# Nanobody mutations against a DUF6894 domain-containing protein

The starting design was a 122-residue nanobody (VHH) directed at a DUF6894 domain-containing protein from Methylobacterium. All structures and outcomes here were computed, and none was measured. Numbering runs sequentially along each chain, without an antibody scheme.

Target sequence: MPRYFFDVMDSTQSVPDEAGLDCRDLGEACRQAHALIAEAMSGPESTRIDWCAWRVEVRDEARGLVFTVPFLPR

Starting nanobody: QVQLQESGGGLVQAGGSLRLSCAASGNTSGIQLMGWYRQAPGKEREFVASISIGGSTSYADSVKGRFTISRDNAKNTVYLQMNSLKPEDTAVYYCAVDKLELGGRVKWSIYWGQGTQVTVSS

Co-folded model of the target and the binder:
């Protein structure tokens, strides 16, 4: 199965996903990116963070950017 | 692991000022919020102030206008300037950090300092 890395960032910082996750295809990677966002934004401290500029950058094993998912919908 | 060391507490007269400091060390990557909580005897720990890595601040209503939180990102240190202190501000003040960790799944971790006593006498 391909492995994808779900790096999380805003305009000032980047938190790399060092482990990654094996996904059957890009559709599963997209669902996992949205699940990650939902989990991060549902934490008890989430209301103290401005998520406006936050996004997930999904990368393949060569660290090439595959797609981006913003935390807040457009 | 993140280690937190508070300093700056003490005894002060009502109307006086104190400045608390908290230095974070260890694995500080992924820290999103740094802040202060306090616990007076016989009461639950309550939120005082927080600052995000982007500089956004939050305050409890009871301290707004009197307390100011600030951060030195280069030193991973947060400060709480406490002015116009009142006896009801007497408490143990705890530094806290909220860290977002990734490893295939998101995890929020909170780390606490040991606390520093602030005593405000009439």
């Amino acid at each position: 199965m391909p492995r994808y890395f779900f790096d999380v960032m805003d305009s000032t910082q980047s938190v790399p996903d060092e482990a990654g996750l094996d996904c059957r295809d890009l559709g599963e990677a997209c669902r996992q990116a949205h699940a990650l966002i939902a989990e991060a934004m549902s934490g008890p401290e989430s209301t103290r963070i401005d998520w406006c500029a936050w996004r997930v950058e999904v990368r393949d094993e060569a660290r090439g950017l595959v797609f981006t998912v913003p935390f807040l919908p457009r | 692991q993140v280690q937190l060391q508070e300093s700056g507490g003490g005894l002060v007269q009502a109307g006086g000022s104190l400045r608390l400091s908290c230095a974070a060390s260890g694995n500080t990557s992924g820290i999103q919020l740094m802040g202060w909580y306090r616990q007076a005897p016989g009461k639950e720990r309550e939120f005082v102030a927080s600052i995000s890595i982007g500089g956004s601040t939050s305050y409890a209503d009871s301290v707004k206008g009197r307390f100011t939180i600030s951060r030195d990102n280069a030193k991973n240190t947060v400060y709480l300037q406490m002015n116009s202190l009142k006896p009801e501000d007497t408490a143990v003040y705890y530094c806290a950090v909220d860290k977002l960790e990734l490893g295939g799944r998101v995890k929020w971790s909170i780390y606490w300092g040991q606390g520093t006593q602030v005593t405000v006498s009439s």

The nanobody's CDR3 lay across the target's strands and a helix, with Trp108 hydrogen-bonded to the backbone of target Ala40. From CDR1, Gln32 hydrogen-bonded to target Gln13, while framework Phe47 rested against target Arg48. All mutations were in the nanobody, each variant being built on and compared with the parent sequence, the best design up to then.

## Phenylalanine in place of Val106

Val106, in CDR3, rested against Glu39 and Ala40 of the target helix. The model suggested that phenylalanine lowered affinity. No reliable pose emerged, perhaps because the ring was too bulky for this spot.

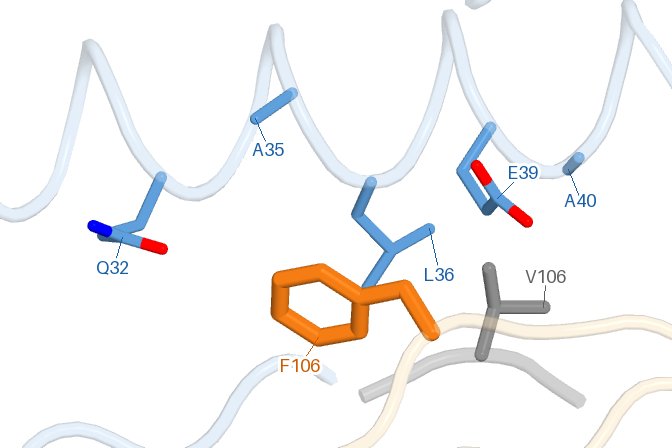
Phenylalanine in place of Val106 near target Leu36, Glu39 and Ala40, with the old side chain gray, the new one orange and target residues blue. The close-ups each come from a single predicted structure, whose polar contacts are dashed; the text goes by what most predictions agree on, which may be fewer bonds.

## Lysine in place of Val106

Lysine at the same helix contact brought a predicted decline in binding. The complex was uncertain. Although lysine could in principle pair with target Glu39, a long, charged chain probably fitted poorly against target Ala40.

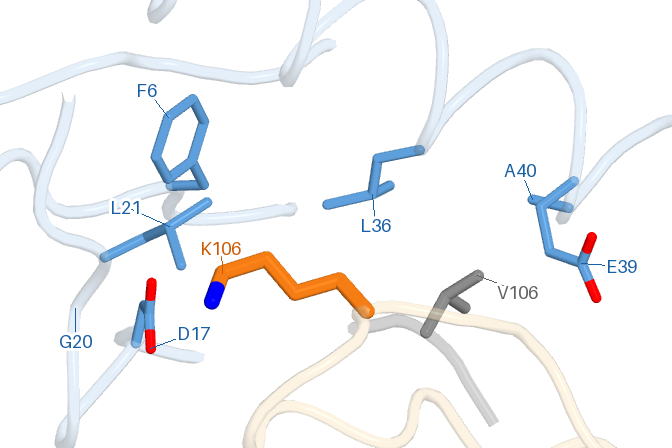
Lysine in place of Val106, with target Leu36, Glu39 and Ala40.

## Histidine in place of Ile31, asparagine in place of Val106

Ile31, in CDR1, only grazed target Gln13, while Val106 met the helix. This variant was predicted to associate less readily than the parent sequence and had no dependable pose. Losing valine's nonpolar contact was plausibly a cost, but the mutations were not separated.

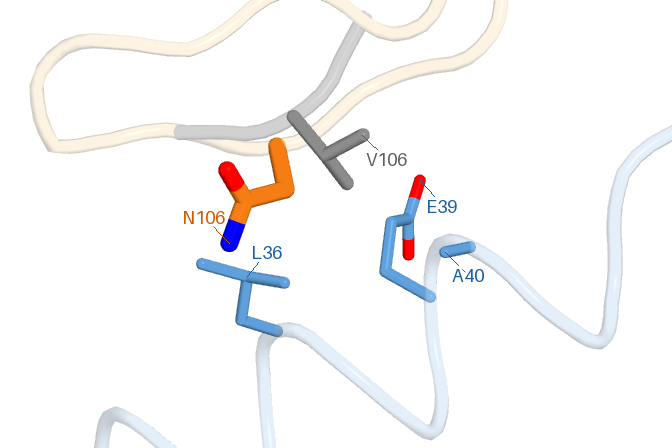
Asparagine in place of Val106, with target Leu36, Glu39 and Ala40.

## Histidine in place of Gly103, proline in place of Arg105

In CDR3, Gly103 brushed target Asp17 and Ala19, and Arg105 brushed target Glu39. Modelled affinity fell, and the binder could not be placed with confidence. Either mutation might have distorted the loop, since glycine permits unusual backbone angles and proline restricts them.

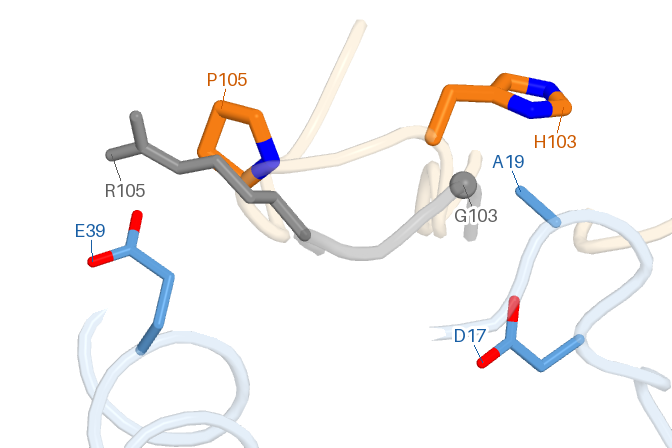
Histidine in place of Gly103 and proline in place of Arg105, with target Asp17, Ala19 and Glu39.

## Threonine in place of Leu33, serine in place of Asp98

Leu33, in CDR1, lay against target Glu45, Arg48 and Ile49, and Asp98, in CDR3, pressed close to the like-charged target Glu45. Together the mutations weakened predicted binding and left the pose unresolved. Any relief of repulsion may have been outweighed by lost packing.

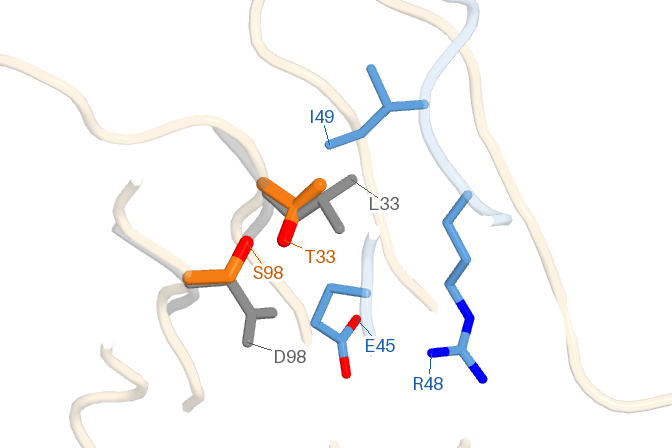
Threonine in place of Leu33 and serine in place of Asp98, with target Glu45, Arg48 and Ile49.

## Valine in place of Ile53, threonine in place of Ser56

In CDR2, Ile53 leaned on target Gln13, while Ser56 had no steady partner. The variant was predicted to associate more readily and became the parent sequence.

Val53 and Thr56 only skimmed target Gln13 and Asp50, respectively. Elsewhere, binder Tyr37 gained a hydrogen bond to target Glu45, and Trp108 reached target Gly43. The benefit may therefore have come from a small resettling of the interface.

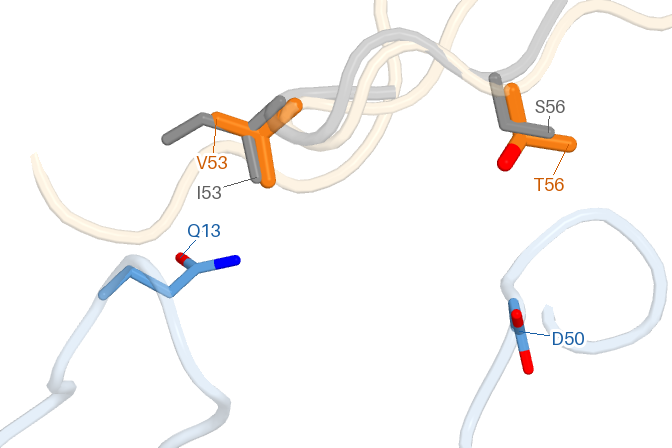
Valine in place of Ile53 and threonine in place of Ser56, with target Gln13 and Asp50.

## Phenylalanine in place of Val106, with the altered CDR2

Val106 now touched target Leu36 as well as Glu39 and Ala40. The model suggested lower affinity with phenylalanine and again found no trustworthy pose, consistent with limited room against the helix.

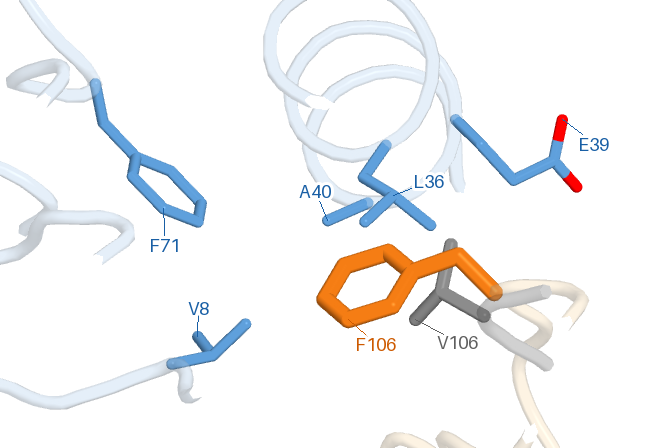
Phenylalanine in place of Val106, with target Val8, Leu36, Glu39 and Ala40.

## Isoleucine in place of Leu102

Leu102, in CDR3, contacted target Val8, Val15 and Asp17. Isoleucine brought a large improvement in predicted binding and was carried forward.

Ile102 kept target Val8 and Asp17 but exchanged Val15 for Leu36, bridging a strand and the helix. The two side chains are isomers, so shape was the likely cause: branching nearer the backbone seemed to suit this hydrophobic patch.

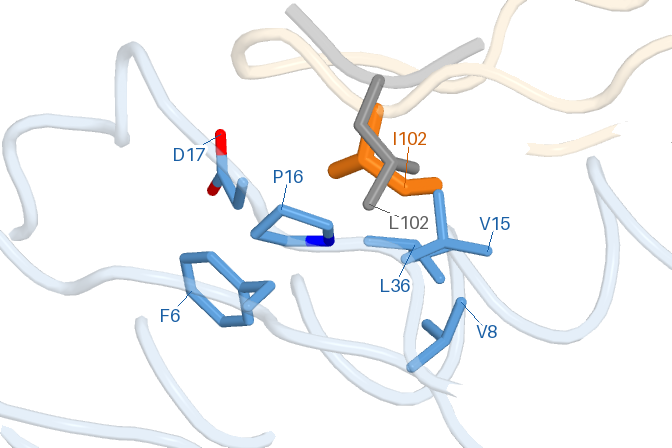
Isoleucine in place of Leu102, with target Val8, Val15, Asp17 and Leu36.

## Threonine in place of Leu100

Leu100, in CDR3, sat against target Trp54. The threonine variant was predicted to associate far less readily, with no convincing pose. A shorter, more polar side chain probably could not cover the indole ring as leucine had.

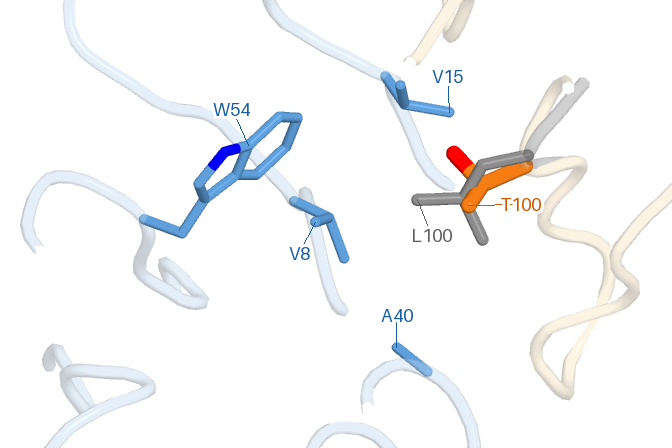
Threonine in place of Leu100, with target Val8, Val15 and Trp54.

## Aspartate in place of Ser52

Ser52, in CDR2, made only glancing contact with target Arg48. The model suggested that aspartate raised affinity greatly, and it joined the parent sequence.

Asp52 nestled against target Ile49 and hydrogen-bonded to the backbone of target Asp50, while Val53 settled onto target Gln13. The carboxylate probably anchored CDR2 by accepting a bond from a backbone NH, perhaps helped by the positive charge of target Arg48 nearby.

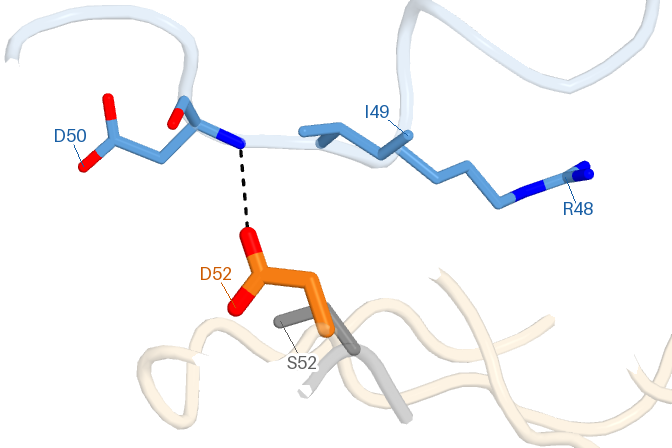
Aspartate in place of Ser52, with target Arg48, Ile49 and Asp50.

## Asparagine in place of Val106

Val106 still lay against target Leu36, Glu39 and Ala40. Asparagine, introduced alone this time, caused a steep decline in predicted binding and left the pose in doubt. Its size is close to valine's, which suggested that polarity was also a liability here.

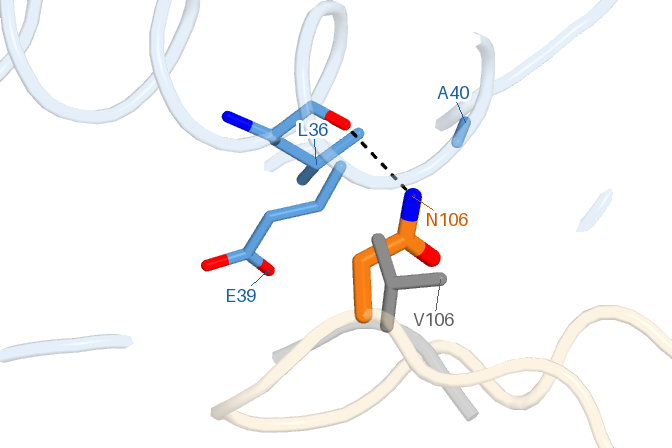
Asparagine in place of Val106, with target Leu36, Glu39 and Ala40.

## Threonine in place of Leu33, isoleucine in place of Val53

Leu33 covered target Glu45, Arg48 and Ile49, and Val53 met target Gln13. This variant was predicted to associate much less readily than the parent sequence.

Thr33 merely brushed target Glu45 and Arg48, and Ile53 hardly reached target Gln13. Asp52 lost both its contacts, Phe47 left target Arg48, and Asp98 came near the like charge of target Glu45. New contacts from Ile102 and Trp108 evidently did not compensate. Both variants containing Thr33 had fared worse, but neither isolated it.

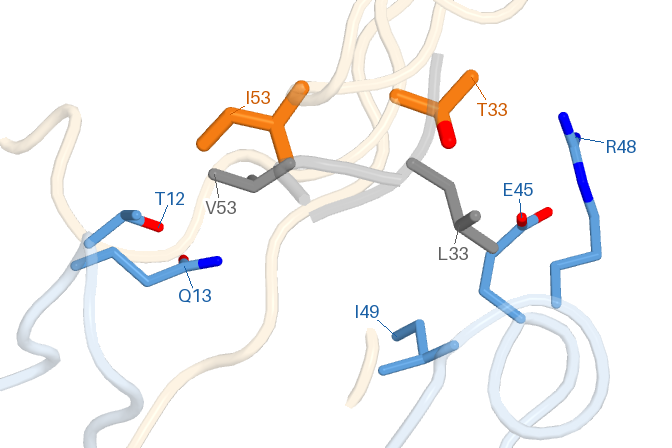
Threonine in place of Leu33 and isoleucine in place of Val53, with target Gln13, Glu45, Arg48 and Ile49.

## Asparagine in place of Asp52

Asp52 held target Ile49 and the backbone of target Asp50. Its neutral counterpart left modelled affinity far lower.

Asn52 bonded to the backbone of target Arg48 instead, and binder Ser58 lost contact with that arginine. Gln32 and Ile102 gained packing, apparently too little to compensate. With shape almost unchanged, the result pointed to aspartate's charge or its two acceptor oxygens.

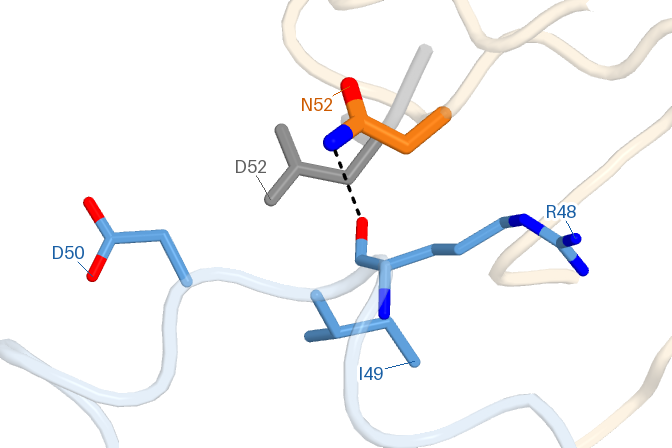
Asparagine in place of Asp52, with target Arg48, Ile49 and Asp50.

## Proline in place of Leu100

Leu100 remained against target Trp54. Proline brought a sharp drop in predicted binding, and no credible pose was found. Like threonine, it probably lacked leucine's reach, and it may also have bent the loop.

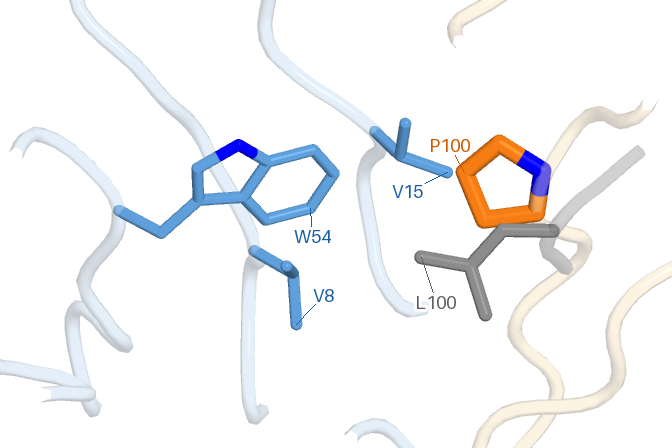
Proline in place of Leu100, with target Val8, Val15 and Trp54.

## Arginine in place of Asp52, tyrosine in place of Ile102

Asp52 gripped target Ile49 and Asp50, while Ile102 contacted target Val8, Asp17 and Leu36. The variant was predicted to associate far less readily and could not be positioned reliably. Charge reversal near target Arg48, crowding by tyrosine, or both could have been responsible.

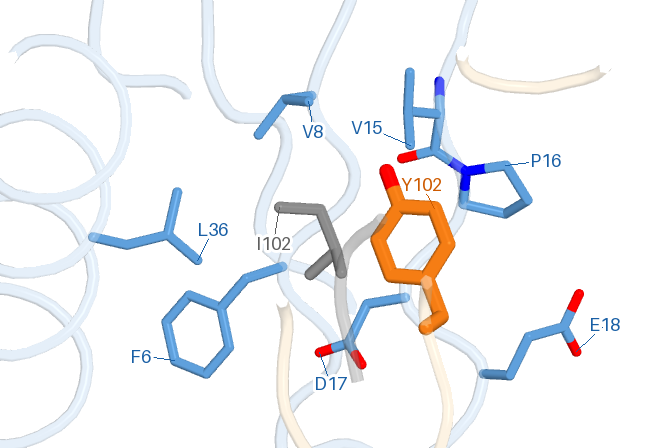
Tyrosine in place of Ile102, laid onto the parent sequence's pose, with target Val8, Asp17 and Leu36.

## Histidine in place of Ser29, proline in place of Val106

Ser29, in CDR1, had no lasting target contact, and Val106 lay on target Leu36, Glu39 and Ala40. The model suggested higher affinity, and both mutations were kept.

His29 hydrogen-bonded to the backbone of target Ser14, and Pro106 preserved all three helix contacts. Ile102 gained a backbone-to-backbone hydrogen bond with target Glu18, and Trp108 reached target Pro44. Compact, nonpolar proline may have steadied the loop, but neither mutation could be credited alone.

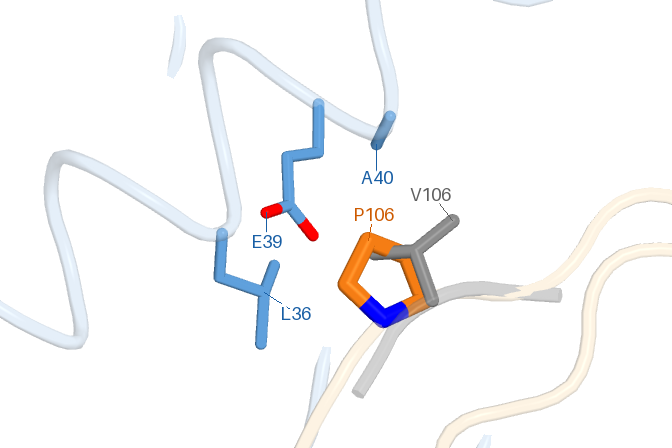
Proline in place of Val106, with target Leu36, Glu39 and Ala40.

## The resulting design

That variant was the best overall, carrying His29, Asp52, Val53, Thr56, Ile102 and Pro106. It had a confidently modelled interface and was predicted to bind far better than the starting design.

Final nanobody: QVQLQESGGGLVQAGGSLRLSCAASGNTHGIQLMGWYRQAPGKEREFVASIDVGGTTSYADSVKGRFTISRDNAKNTVYLQMNSLKPEDTAVYYCAVDKLEIGGRPKWSIYWGQGTQVTVSS

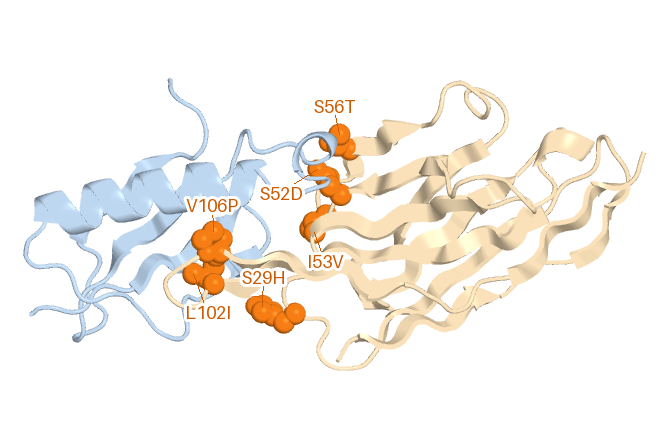
The final complex, with the target pale blue, the binder pale orange and the side chains that differ from the start as orange spheres.

## What this target wants from a binder

The predictions favored a close-fitting, largely nonpolar CDR3: Leu100 on target Trp54, Ile102 between target Val8 and Leu36, and compact valine or proline at 106 against the helix. Trp108, never mutated, bonded to the backbone of target Ala40 and lay against target Ile49 and Trp51.

Around this core, they favored aspartate at binder position 52, bonded to the backbone of target Asp50, and designs retaining Leu33 beside target Glu45 and Arg48. The final model also joined His29, Gln32, Gly104 and Arg105 to target Ser14, Gln13, Asp17 and Glu39, respectively, the last through a salt bridge, though none was tested alone.

The predictions argued against bulky, charged or polar side chains at binder position 106, shorter ones at 100, and loss of the carboxylate at 52.